# Minibinder design against a Methylococcaceae transporter associated domain-containing protein

The target was a transporter associated domain-containing protein from Methylococcaceae.

Target sequence: MEGLVTLSDVLKAIIDDIPILDNDLDPDVVEREDGSWLVDGGLSIQRLKLVTGMEGQLPGESGNSFNTVSGFILFYLEKIPRVADHFTYEEWYFEVVDIDGMRIDKVLIARHH

Starting binder: PSIYEVPKEPALRFVRKGKNREEAIIRLGMAIGNFFPYDMYKANPKKFRKAIIETLEEALKIIKSLPQ

In silico complex, binder last:
């Protein structure tokens, strides 16, 4: 059984994220000196757009495929994420900076002109 | 916007891309952790619980259909 992911492991990941639910209304976002943004994965897409000025629809947004930055990242990547995984959509760069258990915890977002 | 929509099908699609049972189980954990908005639990615990149970039930069917 070594190395296998079990249903217990999945439930534990969900349970470990429950304390974050009490703080979901204030996910952190910090603009860095170079103009990039360090963003908690739990930040809503609506708040992301408000803070960064990002406009328009992201892929899958019209179909309600995700609600948060981490959901969008997982939707777009379609693979098990790793730190440093990245992609660009239009002028926006997204990079996974930290993964905590089963959750994408921190994302770097930058606008390229 | 309206209350969070439940993205059950995106979660199941992510699980379905697993090449074997082990990968699909990991994908299920990732899907639950990233697609289900944490605010939904606070706003509507019954809807959150139902969505999780339904997703887990369907995901298990997918996982059982995959090779070891």
């Amino acid at each position: 059984m070594e190395g296998l992911v079990t249903l217990s492991d999945v439930l534990k990941a969900i349970i470990d994220d429950i304390p974050i639910l009490d703080n979901d209304l204030d996910p952190d976002v910090v603009e860095r000196e170079d103009g990039s943004w360090l963003v908690d994965g739990g930040l809503s897409i609506q708040r992301l757009k408000l803070v960064t000025g990002m406009e328009g629809q992201l892929p899958g947004e019209s179909g309600n495929s995700f609600n948060t930055v981490s959901g969008f990242i997982l939707f777009y990547l379609e693979k098990i994420p790793r730190v440093a995984d990245h992609f660009t959509y239009e002028e926006w760069y997204f990079e996974v900076v930290d993964i905590d258990g089963m959750r994408i915890d921190k994302v770097l977002i930058a606008r390229h002109h | 916007p309206s209350i969070y929509e439940v993205p059950k099908e995106p979660a199941l699609r992510f699980v379905r891309k697993g090449k074997n049972r082990e990968e699909a189980i990991i994908r299920l954990g990732m899907a639950i952790g990233n697609f289900f908005p944490y605010d939904m639990y606070k706003a509507n615990p019954k809807k959150f619980r139902k969505a999780i149970i339904e997703t887990l039930e369907e995901a298990l069917k997918i996982i059982k259909s995959l090779p070891q």

All structures and changes in binding were predicted computationally, and none was confirmed by measurement.

## Step 1: M30F

Binding was evaluated for M30F, which was predicted to help. On binder helix 2, methionine had rested against target P81 and M102; phenylalanine kept these and added L74 and I80, probably filling the hydrophobic pocket better. Although binder E5 lost its backbone hydrogen bond to target N67, the variant became the template.

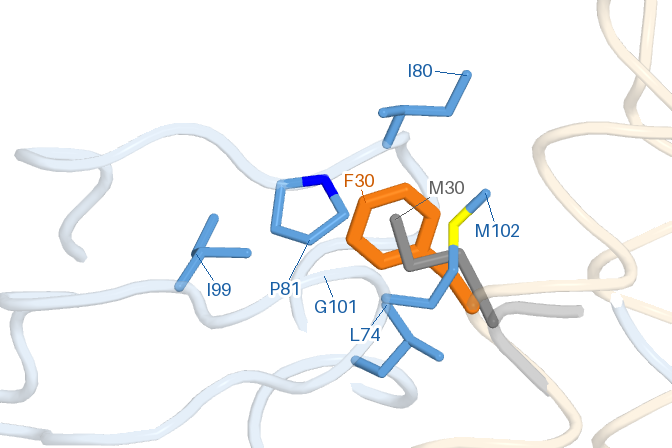
M30F with target L74, I80, P81 and M102, showing the old side chain in gray, the new one in orange and target residues in blue. Here and below, any dashes link polar atoms that lie close in one sampled model; some don't hold up in repeat predictions, and the text doesn't count them.

## Step 2: L28I

The L28I variant's predicted affinity stayed level with the template. This helix 2 leucine had no lasting hold on the target, and isoleucine only grazed target V10. The mutation was dropped.

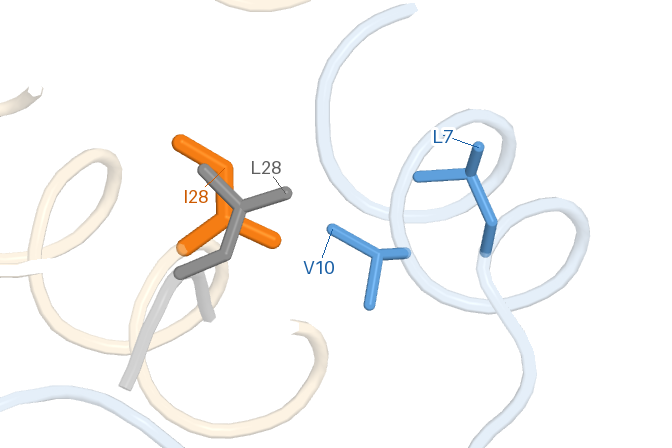
L28I with target L7 and V10.

## Step 3: K42Y

The modelled outcome of K42Y was no real change in binding. On helix 3, tyrosine reached target L25, where lysine had engaged nothing, and binder Y38 met target R103. Binder F35 and P37, however, left target F66 and T68, possibly cancelling the gain. The template stood.

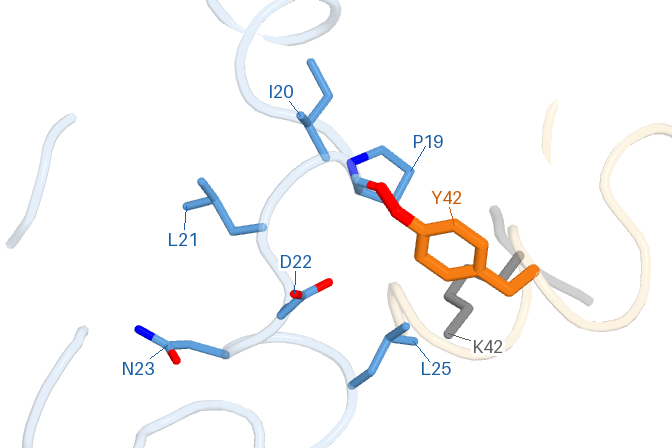
K42Y with target P19, L21 and L25.

## Step 4: F30Q

Following F30Q, the complex was predicted to be less stable. Glutamine stayed against target P81 and M102 and hydrogen-bonded to the M102 backbone, but gave up L74 and I80. Neither that bond nor new contacts from binder R21 and I63 to target V5 seemed to repay the lost hydrophobic burial, so F30 remained.

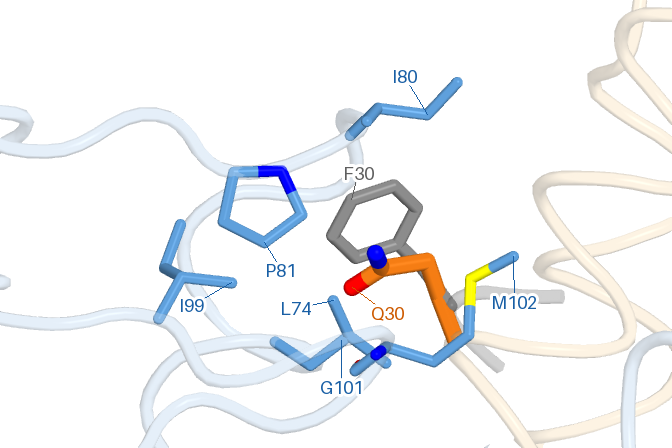
F30Q with target L74, I80, P81 and M102.

## Step 5: R13H

According to the model, R13H likely had no effect on binding. The helix 1 arginine had only brushed target F75. Histidine hydrogen-bonded to target E78, but binder K17 stopped lying against that glutamate, suggesting that one contact simply replaced another. It was not kept.

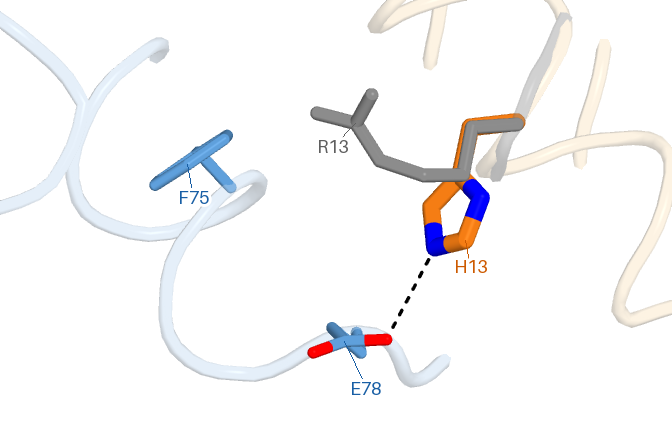
R13H with target F75 and E78.

## Step 6: G29A and L56M

Together, G29A and L56M were predicted neither to help nor to hurt binding. Alanine firmed up helix 2's faint contact with target M102, while on helix 4 methionine traded leucine's contact with target L11 for L7 and V10. Binder P7 slipped off target S65. Neither mutation went forward.

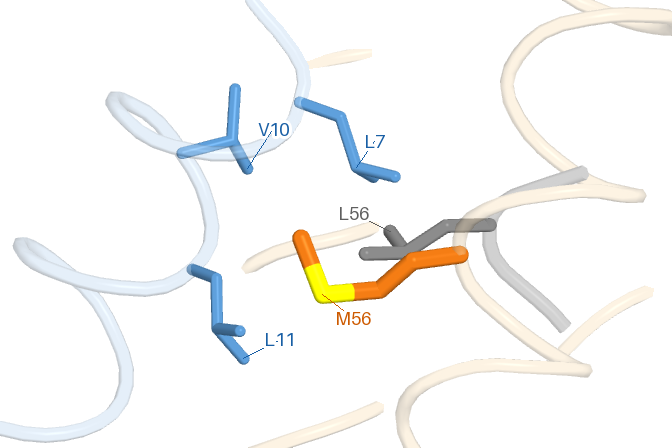
L56M with target L7, V10 and L11.

## Step 7: P10V and G33S

With P10V and G33S, predicted affinity rose above the template, and both were adopted. Valine kept proline's contact with target S65, while serine settled against target M102 and R103, which glycine had only skimmed. The binder repositioned: its L56 reached target I14, its P7 and F35 left target S65 and F66, and its N34 lost a backbone hydrogen bond to target G71. A closer fit at position 33 or a more regular helix 1 without proline could explain the gain, but neither mutation was tested alone.

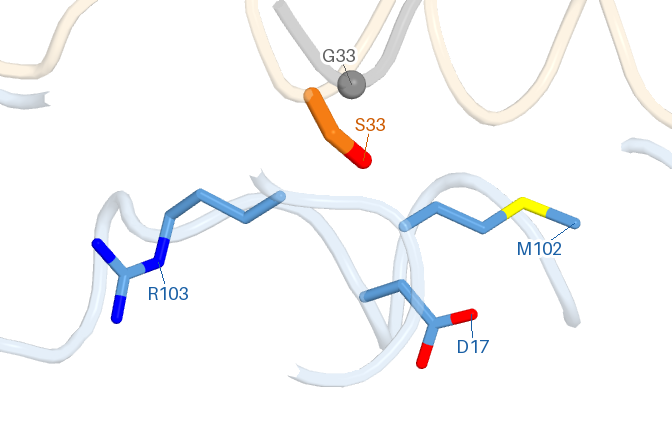
G33S with target D17, M102 and R103.

## Step 8: K17S and A31V

The computed outcome of K17S with A31V was a large loss of binding, and both were discarded. Serine, short and uncharged, removed helix 1's salt bridge to target E78. Valine on helix 2, like alanine, hardly met target L74. The binder moved, bringing its V10 to target F75 but breaking R27's hydrogen bond to the target E78 backbone and pulling F30 from target I99. The lost charge pair and crowding at position 31 were both plausible causes.

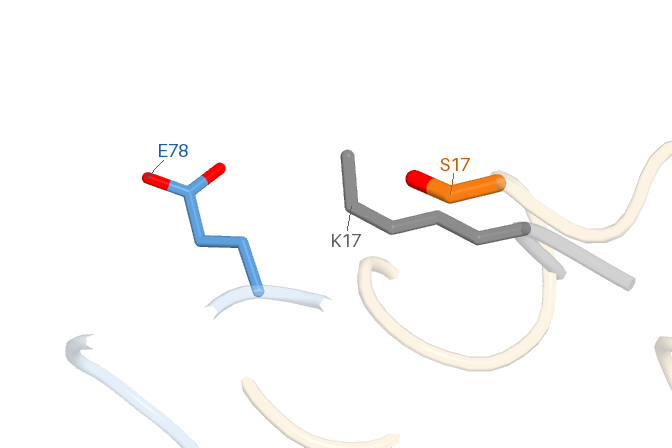
K17S with target E78.

## Step 9: F35Y

Following F35Y, the modelled complex was less stable. The ring on helix 2 still lay against target G71, L74 and F75, and its hydroxyl bonded to the F75 backbone. Binder V10 gained target F75, while binder L56 lost target I14. Burying a polar group in this hydrophobic patch may have cost more than the bond returned. F35 was retained.

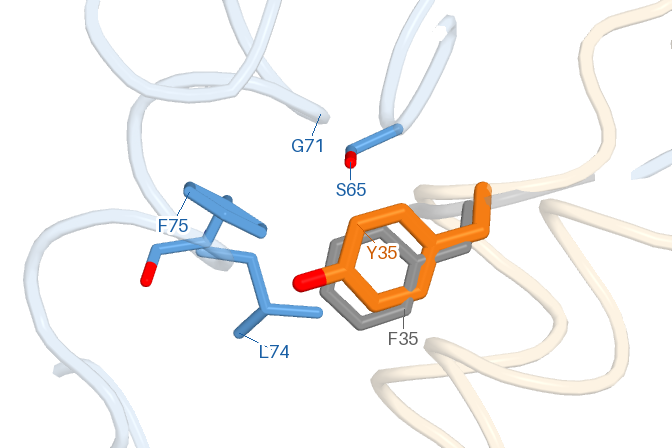
F35Y with target G71, L74 and F75.

## Step 10: L28S

The model indicated that L28S likely left binding unchanged. The binder's placement altered, but neither leucine nor serine held the target, consistent with position 28 contributing little to the interface. The template was unchanged.

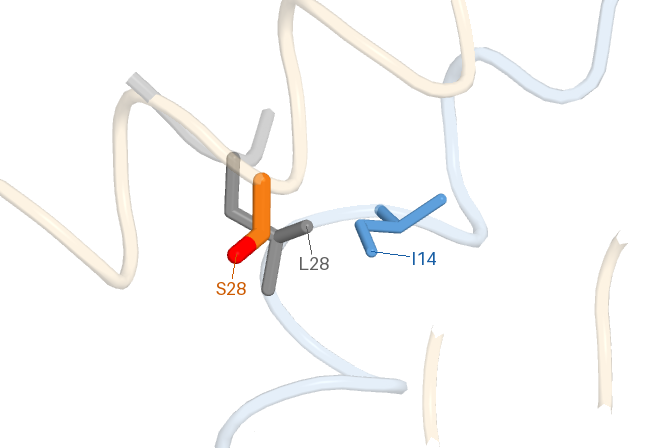
L28S with target I14.

## Step 11: P7R

Evaluation of P7R predicted that it helped binding. The helix 1 proline no longer engaged the target in this template. Arginine lay along target S65 and F66 and hydrogen-bonded to N67 and the N64 backbone. Its reach and hydrogen-bond donors apparently suited this polar loop, outweighing binder L56's loss of target I14. The variant became the template.

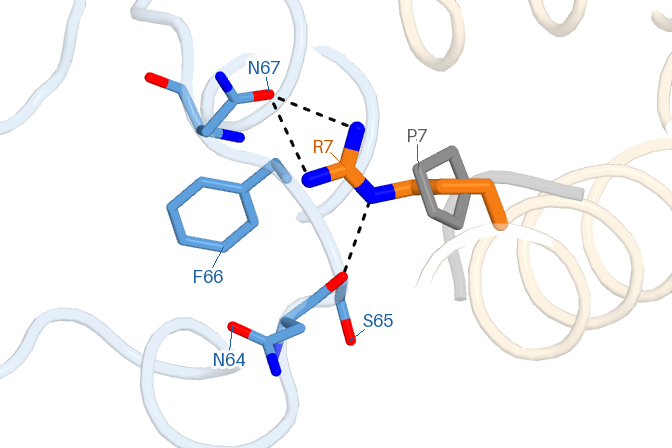
P7R with target N64, S65, F66 and N67.

## Step 12: I3P and N44D

The variant with I3P and N44D stayed level with the template in predicted affinity. Neither position, in helix 1 and a binder loop respectively, engaged the target before or after. Binder R7 added a hydrogen bond to the target F66 backbone without evident benefit, and the pair was dropped.

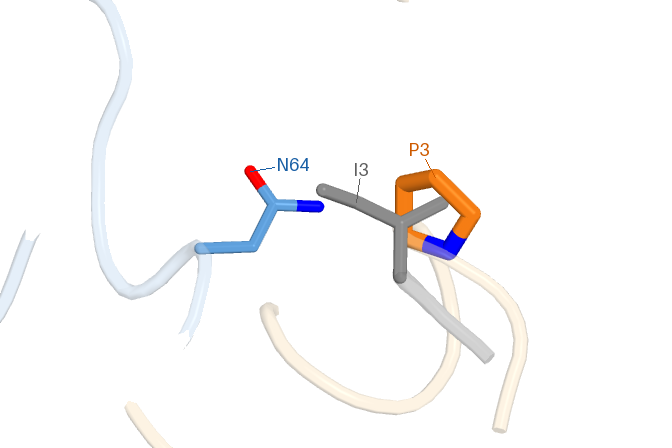
I3P with target N64.

## Step 13: L56R

The predicted result of L56R was no real change in binding. Arginine kept leucine's contact with target L11 and added I15, presumably through its aliphatic stem. Binder V6 and I25 also met target N64 and L7. Helix 4 seemed tolerant here, and L56 stayed.

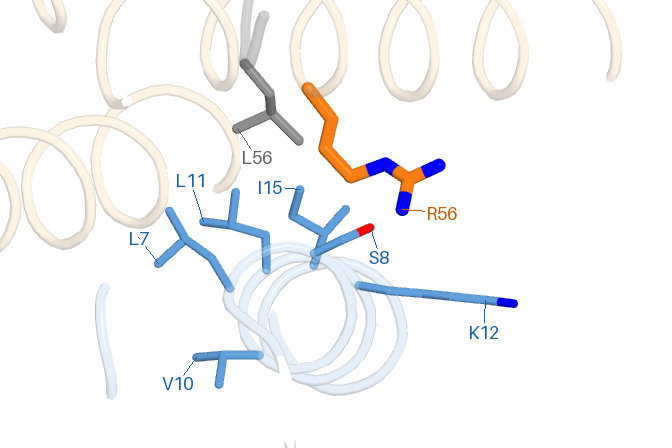
L56R with target L11 and I15.

## Step 14: A31L

After A31L, the complex was computed to be far less stable, and the mutation was rejected. Leucine, like alanine, only grazed target L74, so the contacts did not explain the loss. Since A31V had also accompanied a large drop, bulk here may disturb the binder's own packing or the seating of helix 2.

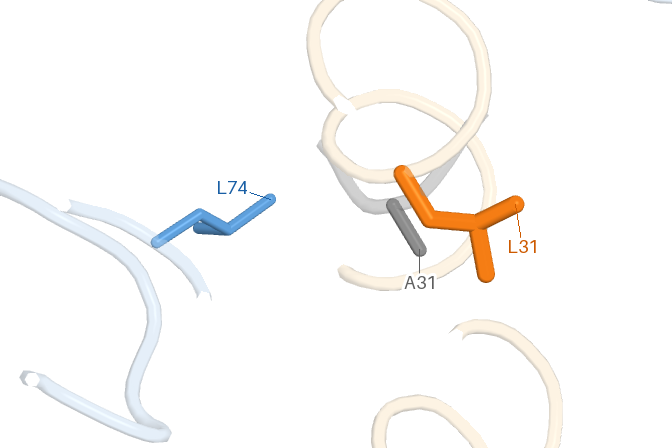
A31L with target L74.

## Step 15: V6H

In the model, V6H probably had no effect on binding. The helix 1 valine had skimmed target G63, N64 and S65, whereas histidine hydrogen-bonded to S65 and the G63 backbone. Such bonds may merely have replaced bonds to water. V6 was kept.

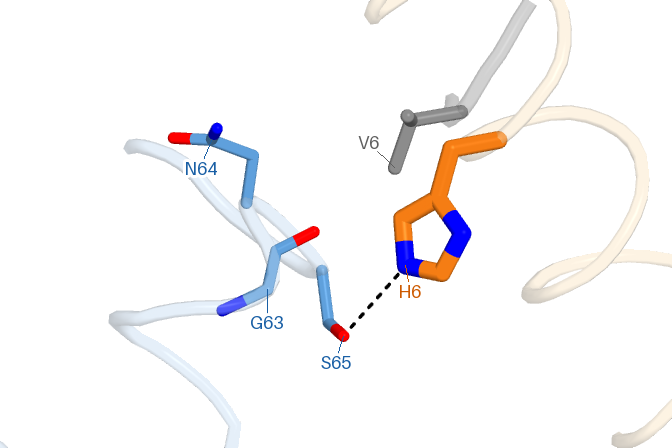
V6H with target G63, N64 and S65.

## Step 16: R13Q and I32T

Evaluated together, R13Q and I32T neither helped nor hurt predicted binding. Glutamine gave up arginine's slight touch on target F75, and threonine on helix 2 gave up isoleucine's contact with target I14. Both contacts appeared dispensable, but the template stood.

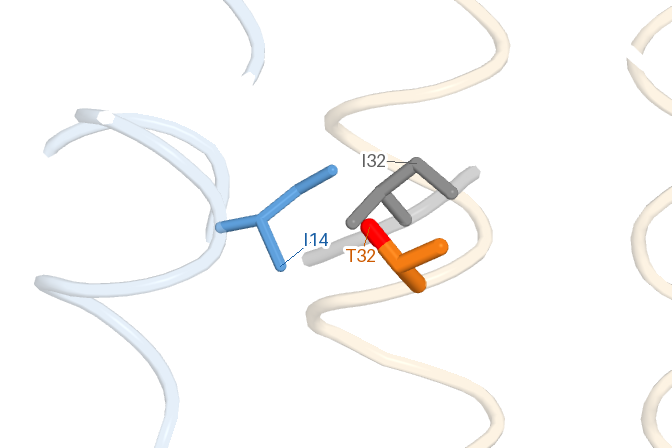
I32T with target I14.

## Step 17: P37D and A59S

Affinity with P37D and A59S was expected to stay level with the template. In the loop after helix 2, aspartate kept proline's contact with target T68 and hydrogen-bonded to N67, perhaps too near solvent to matter. Position 59 on helix 4 remained clear of the target, while binder L56 regained target I14. Neither mutation was adopted.

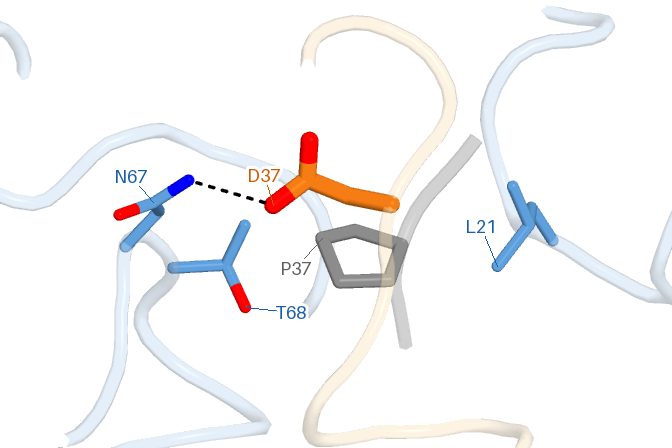
P37D with target N67 and T68.

## Step 18: I25Q and R27E

The predicted outcome of I25Q with R27E, both on helix 2, was a loss of binding. Glutamine hydrogen-bonded to the backbone of target G3 and L4, where isoleucine had been disengaged. Glutamate still lay against target I80 but lost arginine's hydrogen bond to the E78 backbone, and binder F14 and F30 left target K79 and L74. Placing negative charge near target E78 was a plausible cause, though not isolated. Both were discarded.

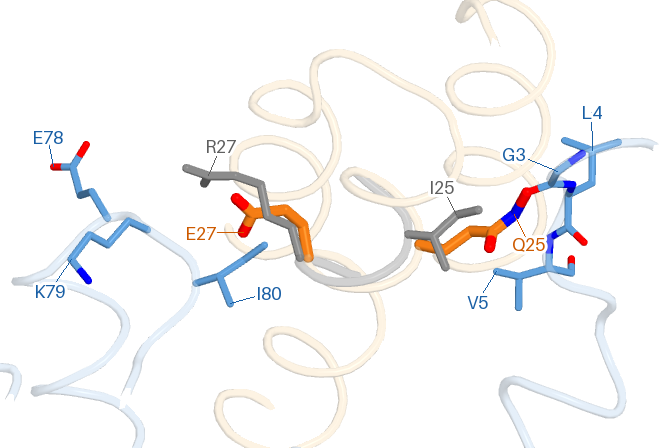
R27E and I25Q with target G3, L4, E78 and I80.

## The final design

The best design came from step 11 and carried P7R, P10V, M30F and G33S. Its interface was modelled with confidence, and its predicted binding was far better than that of the start.

Final binder: PSIYEVRKEVALRFVRKGKNREEAIIRLGFAISNFFPYDMYKANPKKFRKAIIETLEEALKIIKSLPQ

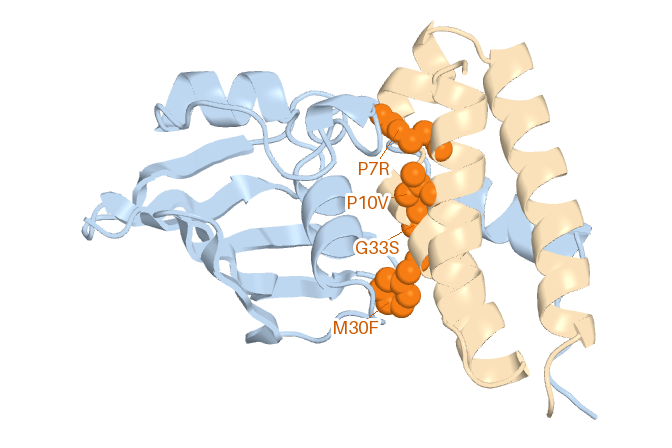
The final complex, with the target in pale blue, the binder in pale orange and side chains that differ from the start as orange spheres.

## What the predictions favored

The predictions favored a hydrophobic center on binder helix 2. Position 30 did best as phenylalanine, against target L74, I80, P81, I99 and M102, and position 35 preferred phenylalanine to tyrosine over target G71, L74 and F75. Binder N34, never varied, hydrogen-bonded to target S70 and the M102 and I104 backbone. Binder V10 and S33 were favored as a pair.

Positively charged binder residues flanked that center. R7 bonded to the target's N64–N67 loop, while K17 and R27 held the side chain and backbone of target E78, with binder F14 nestled alongside. Support for K17 and R27 came only from paired mutations.

The changes to avoid were polar groups at binder positions 30 and 35, bulk at 31, and probably loss of the basic residues near target E78. The mutations tried at binder positions 6, 13, 28, 37, 42 and 56 made little predicted difference, even when they added contacts or hydrogen bonds.